# Fitting a minibinder to a bacterial MOSC domain-containing protein

Lysines, an aspartate and small polar side chains share this site with a few hydrophobic ones. A binder has to cover the greasy parts while giving the charged groups either a partner or access to water. The site belongs to a bacterial MOSC domain-containing protein, and the binder is a helical minibinder of 86 residues. Every structure and binding effect described here comes from computation, not measurement.

Target sequence: MTTTIFKINVKPDTPGEVGLPKIPVEKVMISKWGLDGDYNRFRKQKKKNDADMAVMILSIDVLDALNNEGWPVKPGDLGENLTLSNIDYSIIKIGDRINIGEVSLEISLICDPCTNLNNLPYVGKEKSTSFIKTLMKRRGWYARVLKSGKISVGDSATLIQAQ

Starting binder: MSEKYKEKYHELAIVIKALVDDQGEEEFEKFFKENGFDVEVAREFIEKDYNFSDFYKDYGGKLNLSEESLDKLIEKLYKKLEENNQ

Co-folded model of the target and the binder:
């Protein structure tokens, strides 16, 4: 089974809006600071080591599982830039690399659930606690960009485990 | 120590951050104090940036919670988060 880019999602910089889903694009340029045209709160807020949170990745399997639990999540809803298919979360660890053509990413951090997700219409403040609970360790990873380049939906991705 | 126990500390950190974001630092500090914890530990944690996976390493000894007490604290925090007291 080949890991594949299922969706590429970006959010234009729209101040005052949080928790709005990222929207799909067919292709994008990735540089050291993330995807072109993408709002990145760490870069916007000038957080220390914001390059470590340049790209967020998530497996489509997580979205499918959440839908089976009654959460109507779609690609981009959890803030992920890359929705991947055919990737096994149980073997991914910090320091692993994901190569997509000329692009090389390195897993840097676990992406934790947060209250910004309350802006999703099916969550709100009322269901915030339930959503945080079910997302524990399921929201995916952040990655830093080691090599820049273009990517497209349908591209193959290769996981390379750290030594 | 068990990996599940360390994972609960990671969850604790996430729920604290959620409470602070929702209800503010003063409300969290009040909650922490009322539950018998050192407010200075709460302030240090609130100021930390990112990487909640290290929370157990930094604060496990300072909080010194049994597994049962940790579970109960997490539940109290979730309940406080649901109360919407703004």
């Amino acid at each position: 089974m080949t890991t594949t880019i299922f969706k590429i999602n970006v959010k234009p910089d729209t101040p005052g809006e949080v928790g709005l889903p990222k929207i799909p694009v067919e292709k994008v340029m990735i540089s050291k600071w993330g995807l072109d045209g993408d709002y990145n709160r760490f870069r916007k807020q000038k957080k220390k080591n914001d390059a470590d949170m340049a790209v967020m990745i998530l497996s489509i399997d997580v979205l499918d599982a959440l839908n089976n639990e009654g959460w109507p999540v779609k690609p981009g809803d959890l803030g992920e830039n890359l929705t991947l298919s055919n990737i096994d979360y149980s073997i991914i660890k910090i320091g692993d690399r994901i190569n997509i053509g000329e692009v090389s990413l390195e897993i840097s951090l676990i992406c934790d659930p947060c209250t910004n997700l309350n802006n999703l219409p099916y969550v709100g403040k009322e269901k915030s606690t339930s959503f945080i609970k079910t997302l524990m360790k399921r929201r995916g990873w952040y990655a830093r960009v080691l090599k820049s380049g273009k990517i497209s939906v349908g591209d193959s991705a290769t996981l390379i485990q750290a030594q | 120590m068990s990996e599940k126990y360390k994972e609960k500390y990671h969850e604790l950190a996430i729920v604290i951050k959620a409470l602070v974001d929702d209800q503010g630092e003063e409300e969290f500090e009040k909650f922490f104090k009322e539950n018998g914890f050192d407010v200075e530990v709460a302030r240090e944690f609130i100021e930390k940036d990112y990487n909640f996976s290290d929370f157990y390493k930094d604060y496990g000894g300072k909080l010194n919670l049994s597994e049962e007490s940790l579970d109960k604290l997490i539940e109290k925090l979730y309940k406080k988060l649901e109360e919407n007291n703004q």

In the starting model, binder helix 1 lies against the target's Asp112, Pro113, Met136 and Lys137, while helix 5 meets its Thr129 and Lys133. Each variant is built on the running best and compared with it. Substitutions always refer to the binder.

## I14V

Problem: What happens when Ile14, in helix 1, loses one carbon to become valine?

Solution: I14V is expected to help, and it becomes the running best. Val14 rests against the same target residues as isoleucine: Asp112, Pro113 and Met136. Elsewhere, binder Asn51 loses touch with target Leu109. The smaller branched side chain may fit more comfortably, but the contacts alone do not explain the gain.

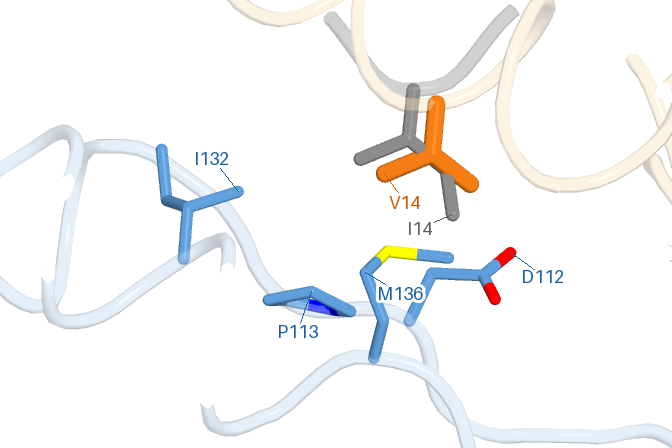
I14V beside target Asp112, Pro113, Ile132 and Met136, with the old side chain gray, the new one orange and target residues blue. Here and below, any dashes link polar atoms that lie close in one sampled model; only those that persist from model to model count as bonds in the text.

## E7L+E75R

Problem: How does the binder fare with leucine replacing Glu7 in helix 1 and arginine replacing Glu75 in helix 5?

Solution: This variant underperforms in silico and is dropped. Glu7 forms a salt bridge with target Lys137, and Glu75 forms one with target Lys133. With both acids gone, the binder cannot be placed reliably. Lost charge pairing is a plausible cause, as is repulsion between arginine and lysine, but neither substitution can be blamed individually.

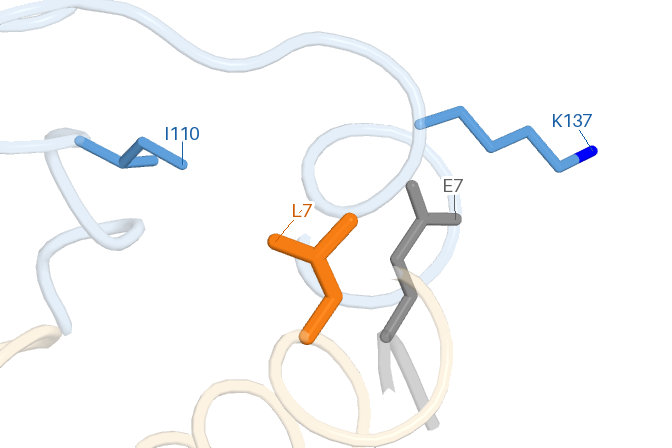
E7L with target Ile110 and Lys137.

## E75D+Y78E

Problem: What if helix 5 takes aspartate in place of Glu75 and glutamate in place of Tyr78?

Solution: The pair is predicted to be strongly deleterious and is discarded. In the running best, Glu75 pairs with target Lys133, and the Tyr78 ring lies against target Thr129 and Lys133. The variant yields no trustworthy binding geometry. Trading a broad ring for a charge could be costly, although this comparison cannot separate that from the shortened acid.

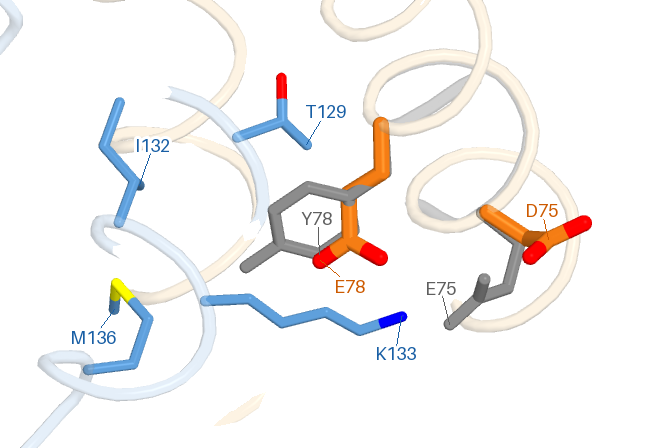
E75D+Y78E laid onto the earlier design's pose, with target Thr129, Ile132, Lys133 and Met136.

## H10E+D22N

Problem: In helix 1, His10 becomes an acid and Asp22 an amide. What is the net effect?

Solution: A weaker binder is expected, so the running best stands. His10 hydrogen-bonds to target Asp112, whereas Glu10 puts a negative charge beside it and forms a salt bridge with target Arg139. Position 22 moves from grazing target Lys125 to grazing Thr115, Asn118 and Ser128. Binder Asp21 and Phe52 gain contacts with target Thr115 and Asp112, respectively. Repulsion between Glu10 and Asp112 may outweigh these additions, though D22N could also contribute.

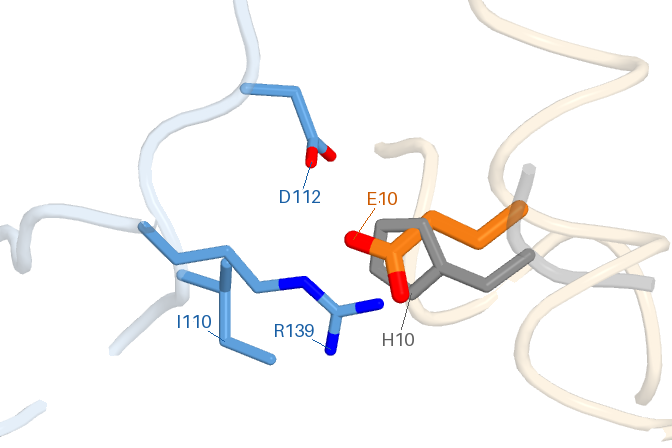
H10E with target Ile110, Asp112 and Arg139.

## Y78M

Problem: How does a flexible methionine compare with the aromatic Tyr78 in helix 5?

Solution: Y78M is expected to hurt and is not kept. Tyrosine covers both Thr129 and Lys133 of the target, but methionine reaches only Lys133. A new contact between binder Phe52 and target Asp112 evidently does not compensate. This patch seems to need the breadth of a ring as well as nonpolar character.

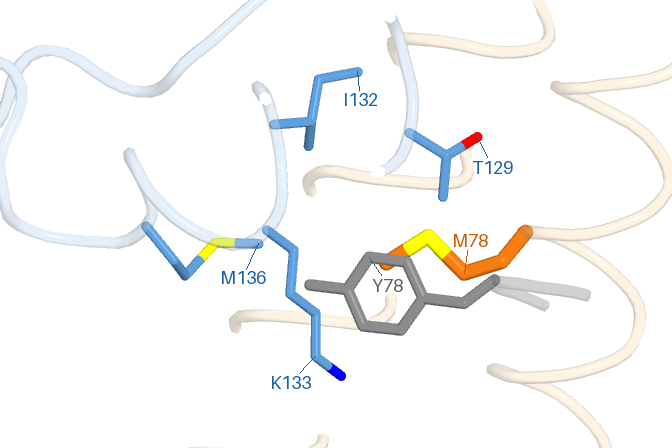
Y78M with target Thr129, Ile132, Lys133 and Met136.

## F52Y+S53G

Problem: What comes of adding a hydroxyl to Phe52 and removing the side chain of Ser53, both in helix 4?

Solution: Together they are predicted to be neutral, and neither is carried forward. Phe52 only brushes target Asp112, and Ser53 only brushes target Ile110. Their replacements make no consistent contact, so there was probably little to lose at this edge of the interface.

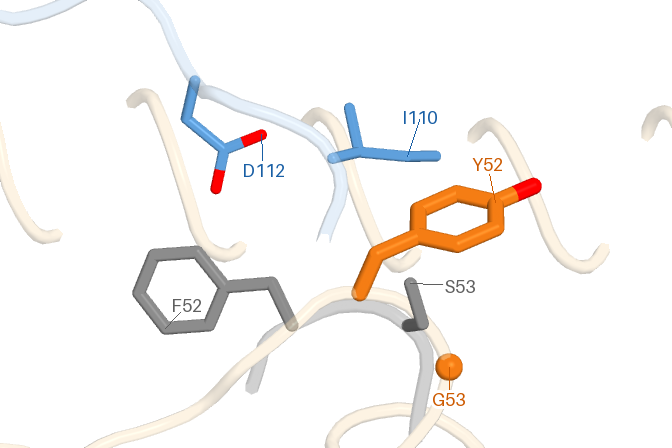
F52Y+S53G with target Ile110 and Asp112.

## E75D

Problem: What does shortening Glu75 in helix 5 do on its own?

Solution: No real change in affinity is expected, and glutamate stays. Aspartate loses the salt bridge to target Lys133 and finds no other lasting partner. That bridge appears to be worth little, perhaps because water competes for both charges. The result also points to Y78E as the likely culprit in E75D+Y78E.

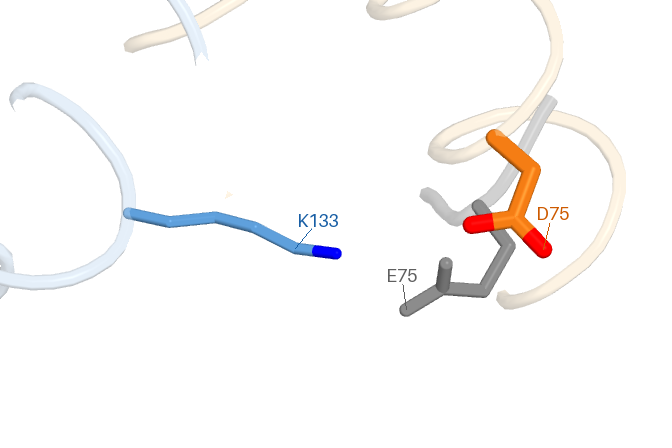
E75D with target Lys133.

## E75Q

Problem: What if Glu75 keeps its length but gives up its charge?

Solution: E75Q performs much like the running best in silico and is set aside. The salt bridge dwindles to a glancing contact with target Lys133, while binder Asn51 regains target Leu109. Two different ways of breaking this bridge now suggest that it is optional.

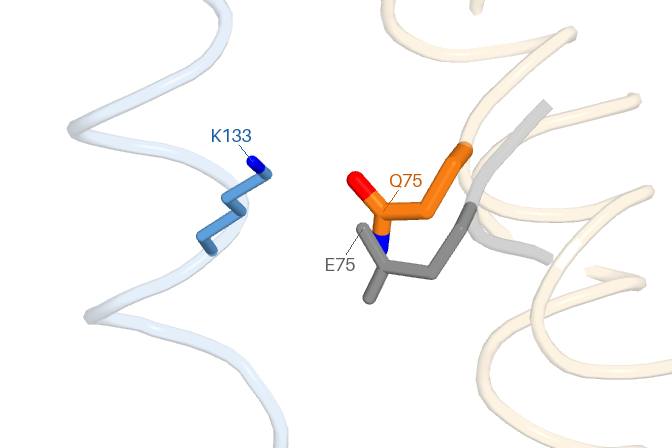
E75Q with target Lys133.

## D49E

Problem: Does it matter if Asp49, in a binder loop, grows by one methylene?

Solution: The predicted effect is neutral, so aspartate remains. Asp49 skims target Lys48, and Glu49 skims the neighboring Lys47 instead. Exchanging one fleeting lysine contact for another seems to add nothing.

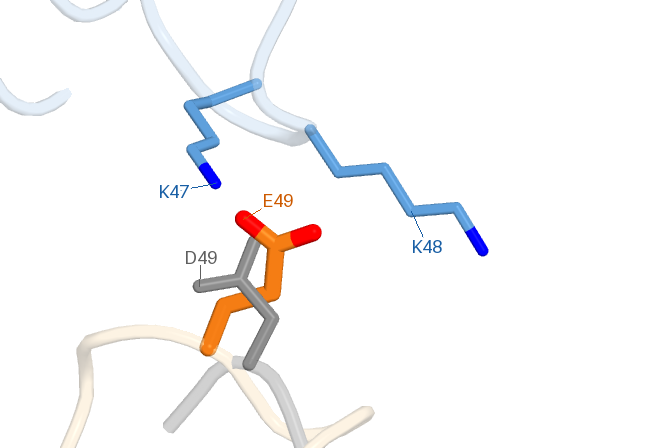
D49E with target Lys47 and Lys48.

## Y78D

Problem: How does helix 5 respond to aspartate in place of Tyr78?

Solution: Y78D is expected to reduce affinity sharply and is rejected. The ring that covered target Thr129 and Lys133 is gone, and no dependable pose emerges. An acid might look like a natural partner for lysine, but the methionine, glutamate and aspartate variants all suggest that broad packing matters more here. Aspartate is also a poor helix former.

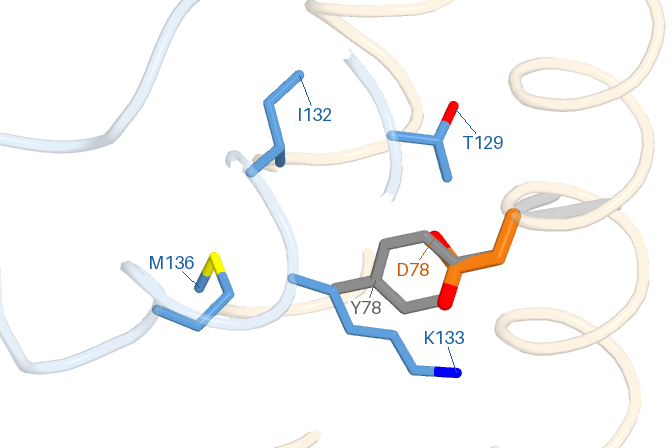
Y78D laid onto the earlier design's pose, with target Thr129, Ile132, Lys133 and Met136.

## V14F+D21L

Problem: What happens when helix 1 gains hydrophobic bulk, with phenylalanine for Val14 and leucine for Asp21?

Solution: The variant comes out about level in silico and is not adopted. Phe14 keeps target Asp112 and Met136, gives up Pro113, and reaches Cys114, Ile132 and Leu135. Leu21 settles on target Cys114 and Thr115, where aspartate only grazed Thr115.

The binder also shifts. Its His10 stops packing against target Asp112, its Tyr78 gains target Ile132, and its Glu82 swaps packing for a hydrogen bond at target Thr129. The added surface may simply offset what the rearrangement costs.

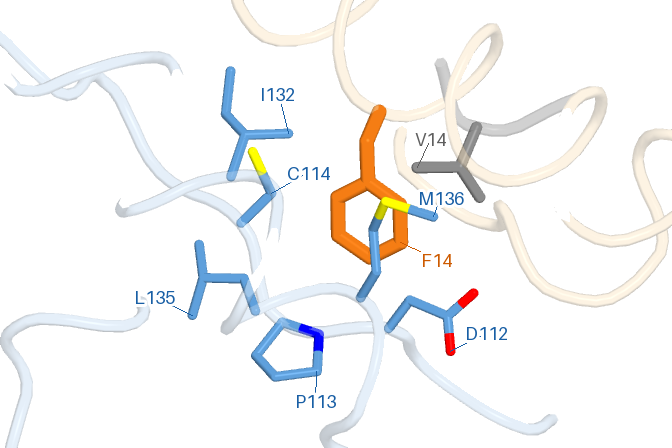
V14F with target Asp112, Pro113, Cys114, Ile132, Leu135 and Met136.

## V14A

Problem: What follows from trimming Val14 in helix 1 to alanine?

Solution: V14A is predicted to be deleterious, and valine is retained. Valine sits against target Asp112, Pro113 and Met136, but with alanine the binder's placement becomes uncertain. A lone methyl group is probably too small for this space. Larger side chains can be accommodated, yet valine fares best among those tried.

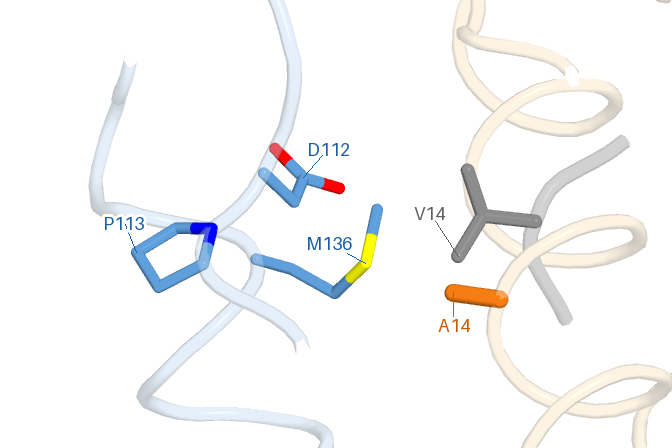
V14A with target Asp112, Pro113 and Met136.

## N85E

Problem: What does glutamate do in place of Asn85, near the end of helix 5?

Solution: N85E is expected to enhance affinity and joins I14V in the running best. Asparagine hardly reaches target Lys125. Glutamate lies against target Lys125 and Glu126 and hydrogen-bonds to Thr129, including its backbone. Binder Glu82 also gains a salt bridge with target Lys133, and binder Asn51 returns to target Leu109. The longer side chain plausibly helps secure the helix end in this design.

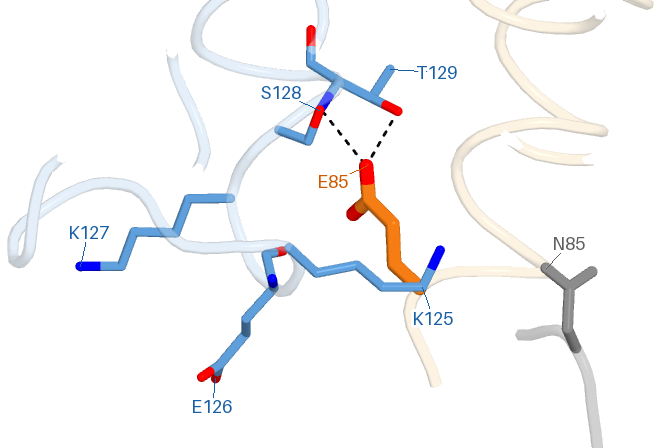
N85E, with the old binder laid onto the new pose, beside target Lys125, Glu126, Lys127, Ser128 and Thr129.

## L81Y

Problem: How does tyrosine compare with Leu81 in helix 5?

Solution: The variant outperforms the running best in silico and takes its place. Leucine contacts only target Thr129. Tyrosine spreads across target Thr115, Lys125 and Ser128, hydrogen-bonds to Asn118 and Ser128, and makes a backbone hydrogen bond with Lys125. A ring tipped with a hydroxyl seems well matched to this polar patch.

Its binder neighbors adjust. Glu82 trades its bridge to target Lys133 for a hydrogen bond to Thr129, and Glu85 lets go of target Glu126 and the Thr129 backbone.

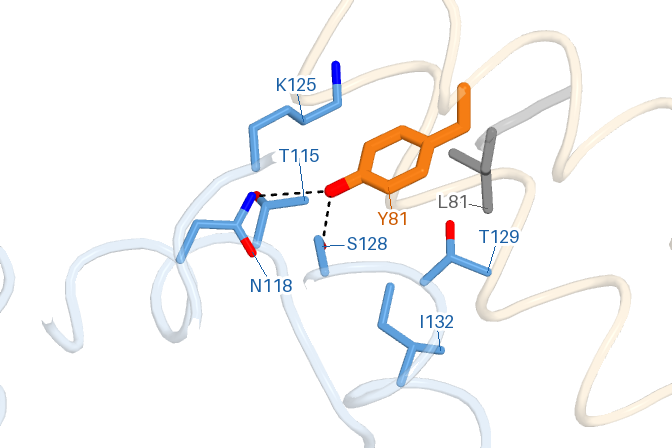
L81Y with target Thr115, Asn118, Lys125, Ser128, Thr129 and Ile132.

## E83V

Problem: What is the effect of exchanging Glu83 in helix 5 for a nonpolar valine?

Solution: It is expected neither to help nor to hurt, and the running best is unchanged. Glu83 has only a marginal contact with target Lys125, and valine has no persistent one. Binder Asn51 again slips off target Leu109. Both contacts appear peripheral.

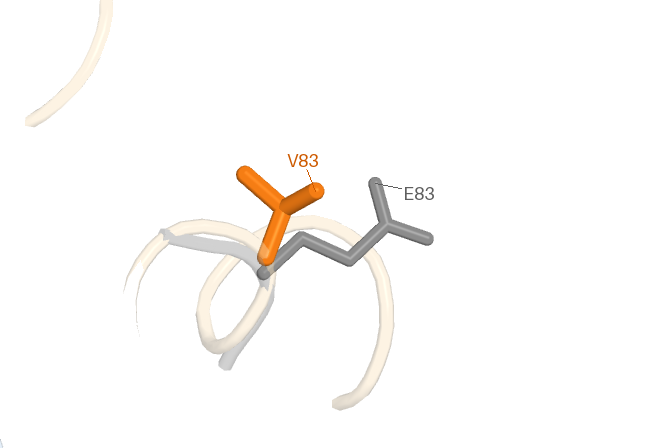
E83V, with no target residue close enough to be drawn.

## H10R

Problem: What happens when His10 in helix 1 becomes a positively charged arginine?

Solution: H10R is predicted to be neutral, so histidine stays. Arginine replaces the hydrogen bond to target Asp112 with a salt bridge and also lies against target Ile110 and Met136, while binder Asn51 loses target Leu109. Considered alongside H10E+D22N, this suggests that Asp112 suits a hydrogen-bond donor, with no extra reward for a full positive charge.

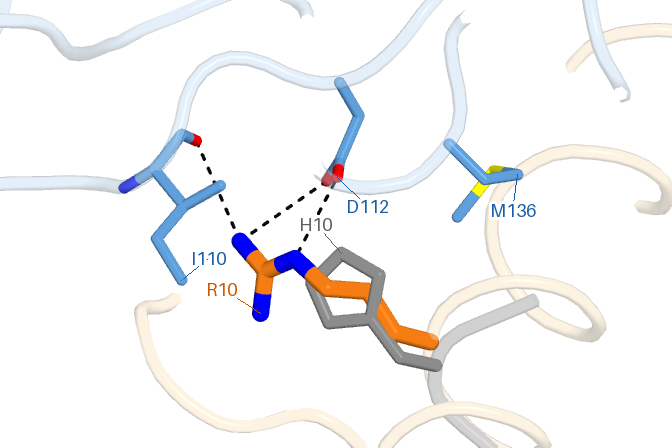
H10R with target Ile110, Asp112 and Met136.

## E7D+F52A

Problem: What results from shortening Glu7 to aspartate in helix 1 and cutting Phe52 to alanine in helix 4?

Solution: This variant is expected to be a stronger binder, and both substitutions enter the running best. Asp7 preserves the packing and salt bridge with target Lys137. Phe52, which by now presses against target Asp112, gives way to an alanine that scarcely reaches it. Removing the ring might give that carboxylate better access to water, but the contacts offer no clear explanation, and neither substitution is tested alone.

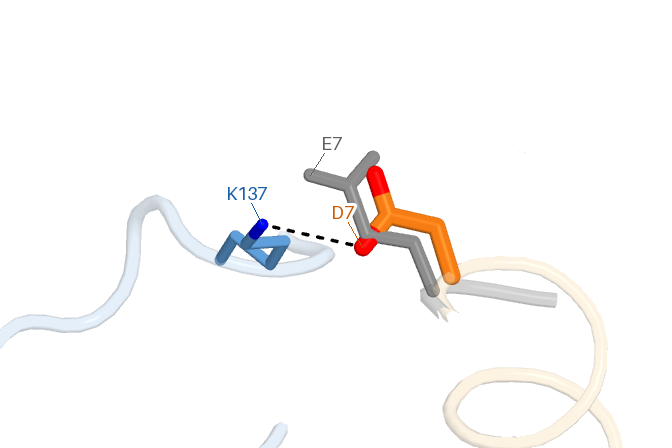
E7D with target Lys137.

## E85S

Problem: What if Glu85, near the end of helix 5, shrinks to serine?

Solution: Predicted binding is essentially unchanged, and glutamate is kept. Glu85 now rests only on target Lys125, and serine makes no stable contact. The earlier benefit of glutamate may have faded once Tyr81 engaged the same part of the target, a reminder that a residue's value can depend on its neighbors.

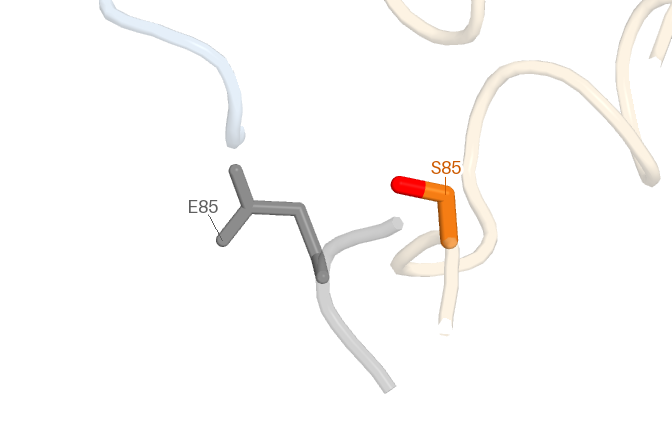
E85S, with the old binder laid onto the new pose and no target residue close enough to be drawn.

## The final design

The best design overall carries E7D+I14V+F52A+L81Y+N85E. It outperforms the starting binder by a wide margin in silico, and its interface is modelled with confidence.

Final binder: MSEKYKDKYHELAVVIKALVDDQGEEEFEKFFKENGFDVEVAREFIEKDYNASDFYKDYGGKLNLSEESLDKLIEKLYKKYEENEQ

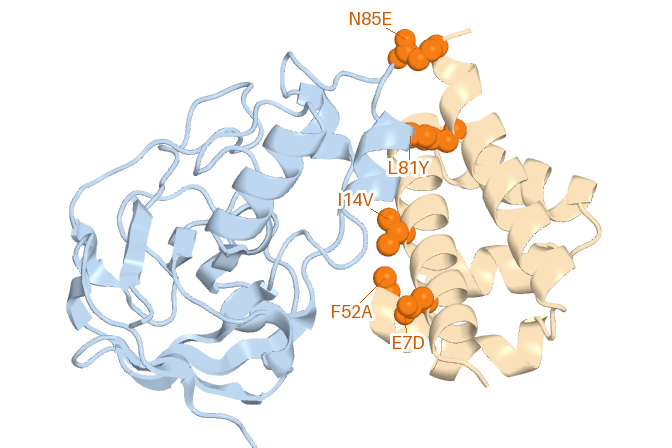
The whole final complex, with the target pale blue, the binder pale orange and side chains that differ from the start as orange spheres.

## What this target wants from a binder

On binder helix 5, the predictions favor two tyrosines. Tyr78 covers the target's Thr129, Ile132 and Lys133, while Tyr81 combines packing with hydrogen bonds around its Thr115, Asn118, Lys125 and Ser128.

On helix 1, they favor a compact, branched valine at position 14, against target Asp112, Pro113 and Met136. Histidine or arginine at position 10 suits target Asp112. The best design also keeps an acid at position 7 facing target Lys137 and has alanine at 52, though the separate value of each is unresolved.

Binder positions 49, 53 and 83 look tolerant, as does 85 once Tyr81 is present, and position 75 can do without its salt bridge. The predictions argue against methionine and especially acids at 78, and against alanine at 14. More tentatively, they warn against placing an acid at 10 beside target Asp112, or replacing the acids at 7 and 75 together with nonpolar and positive side chains.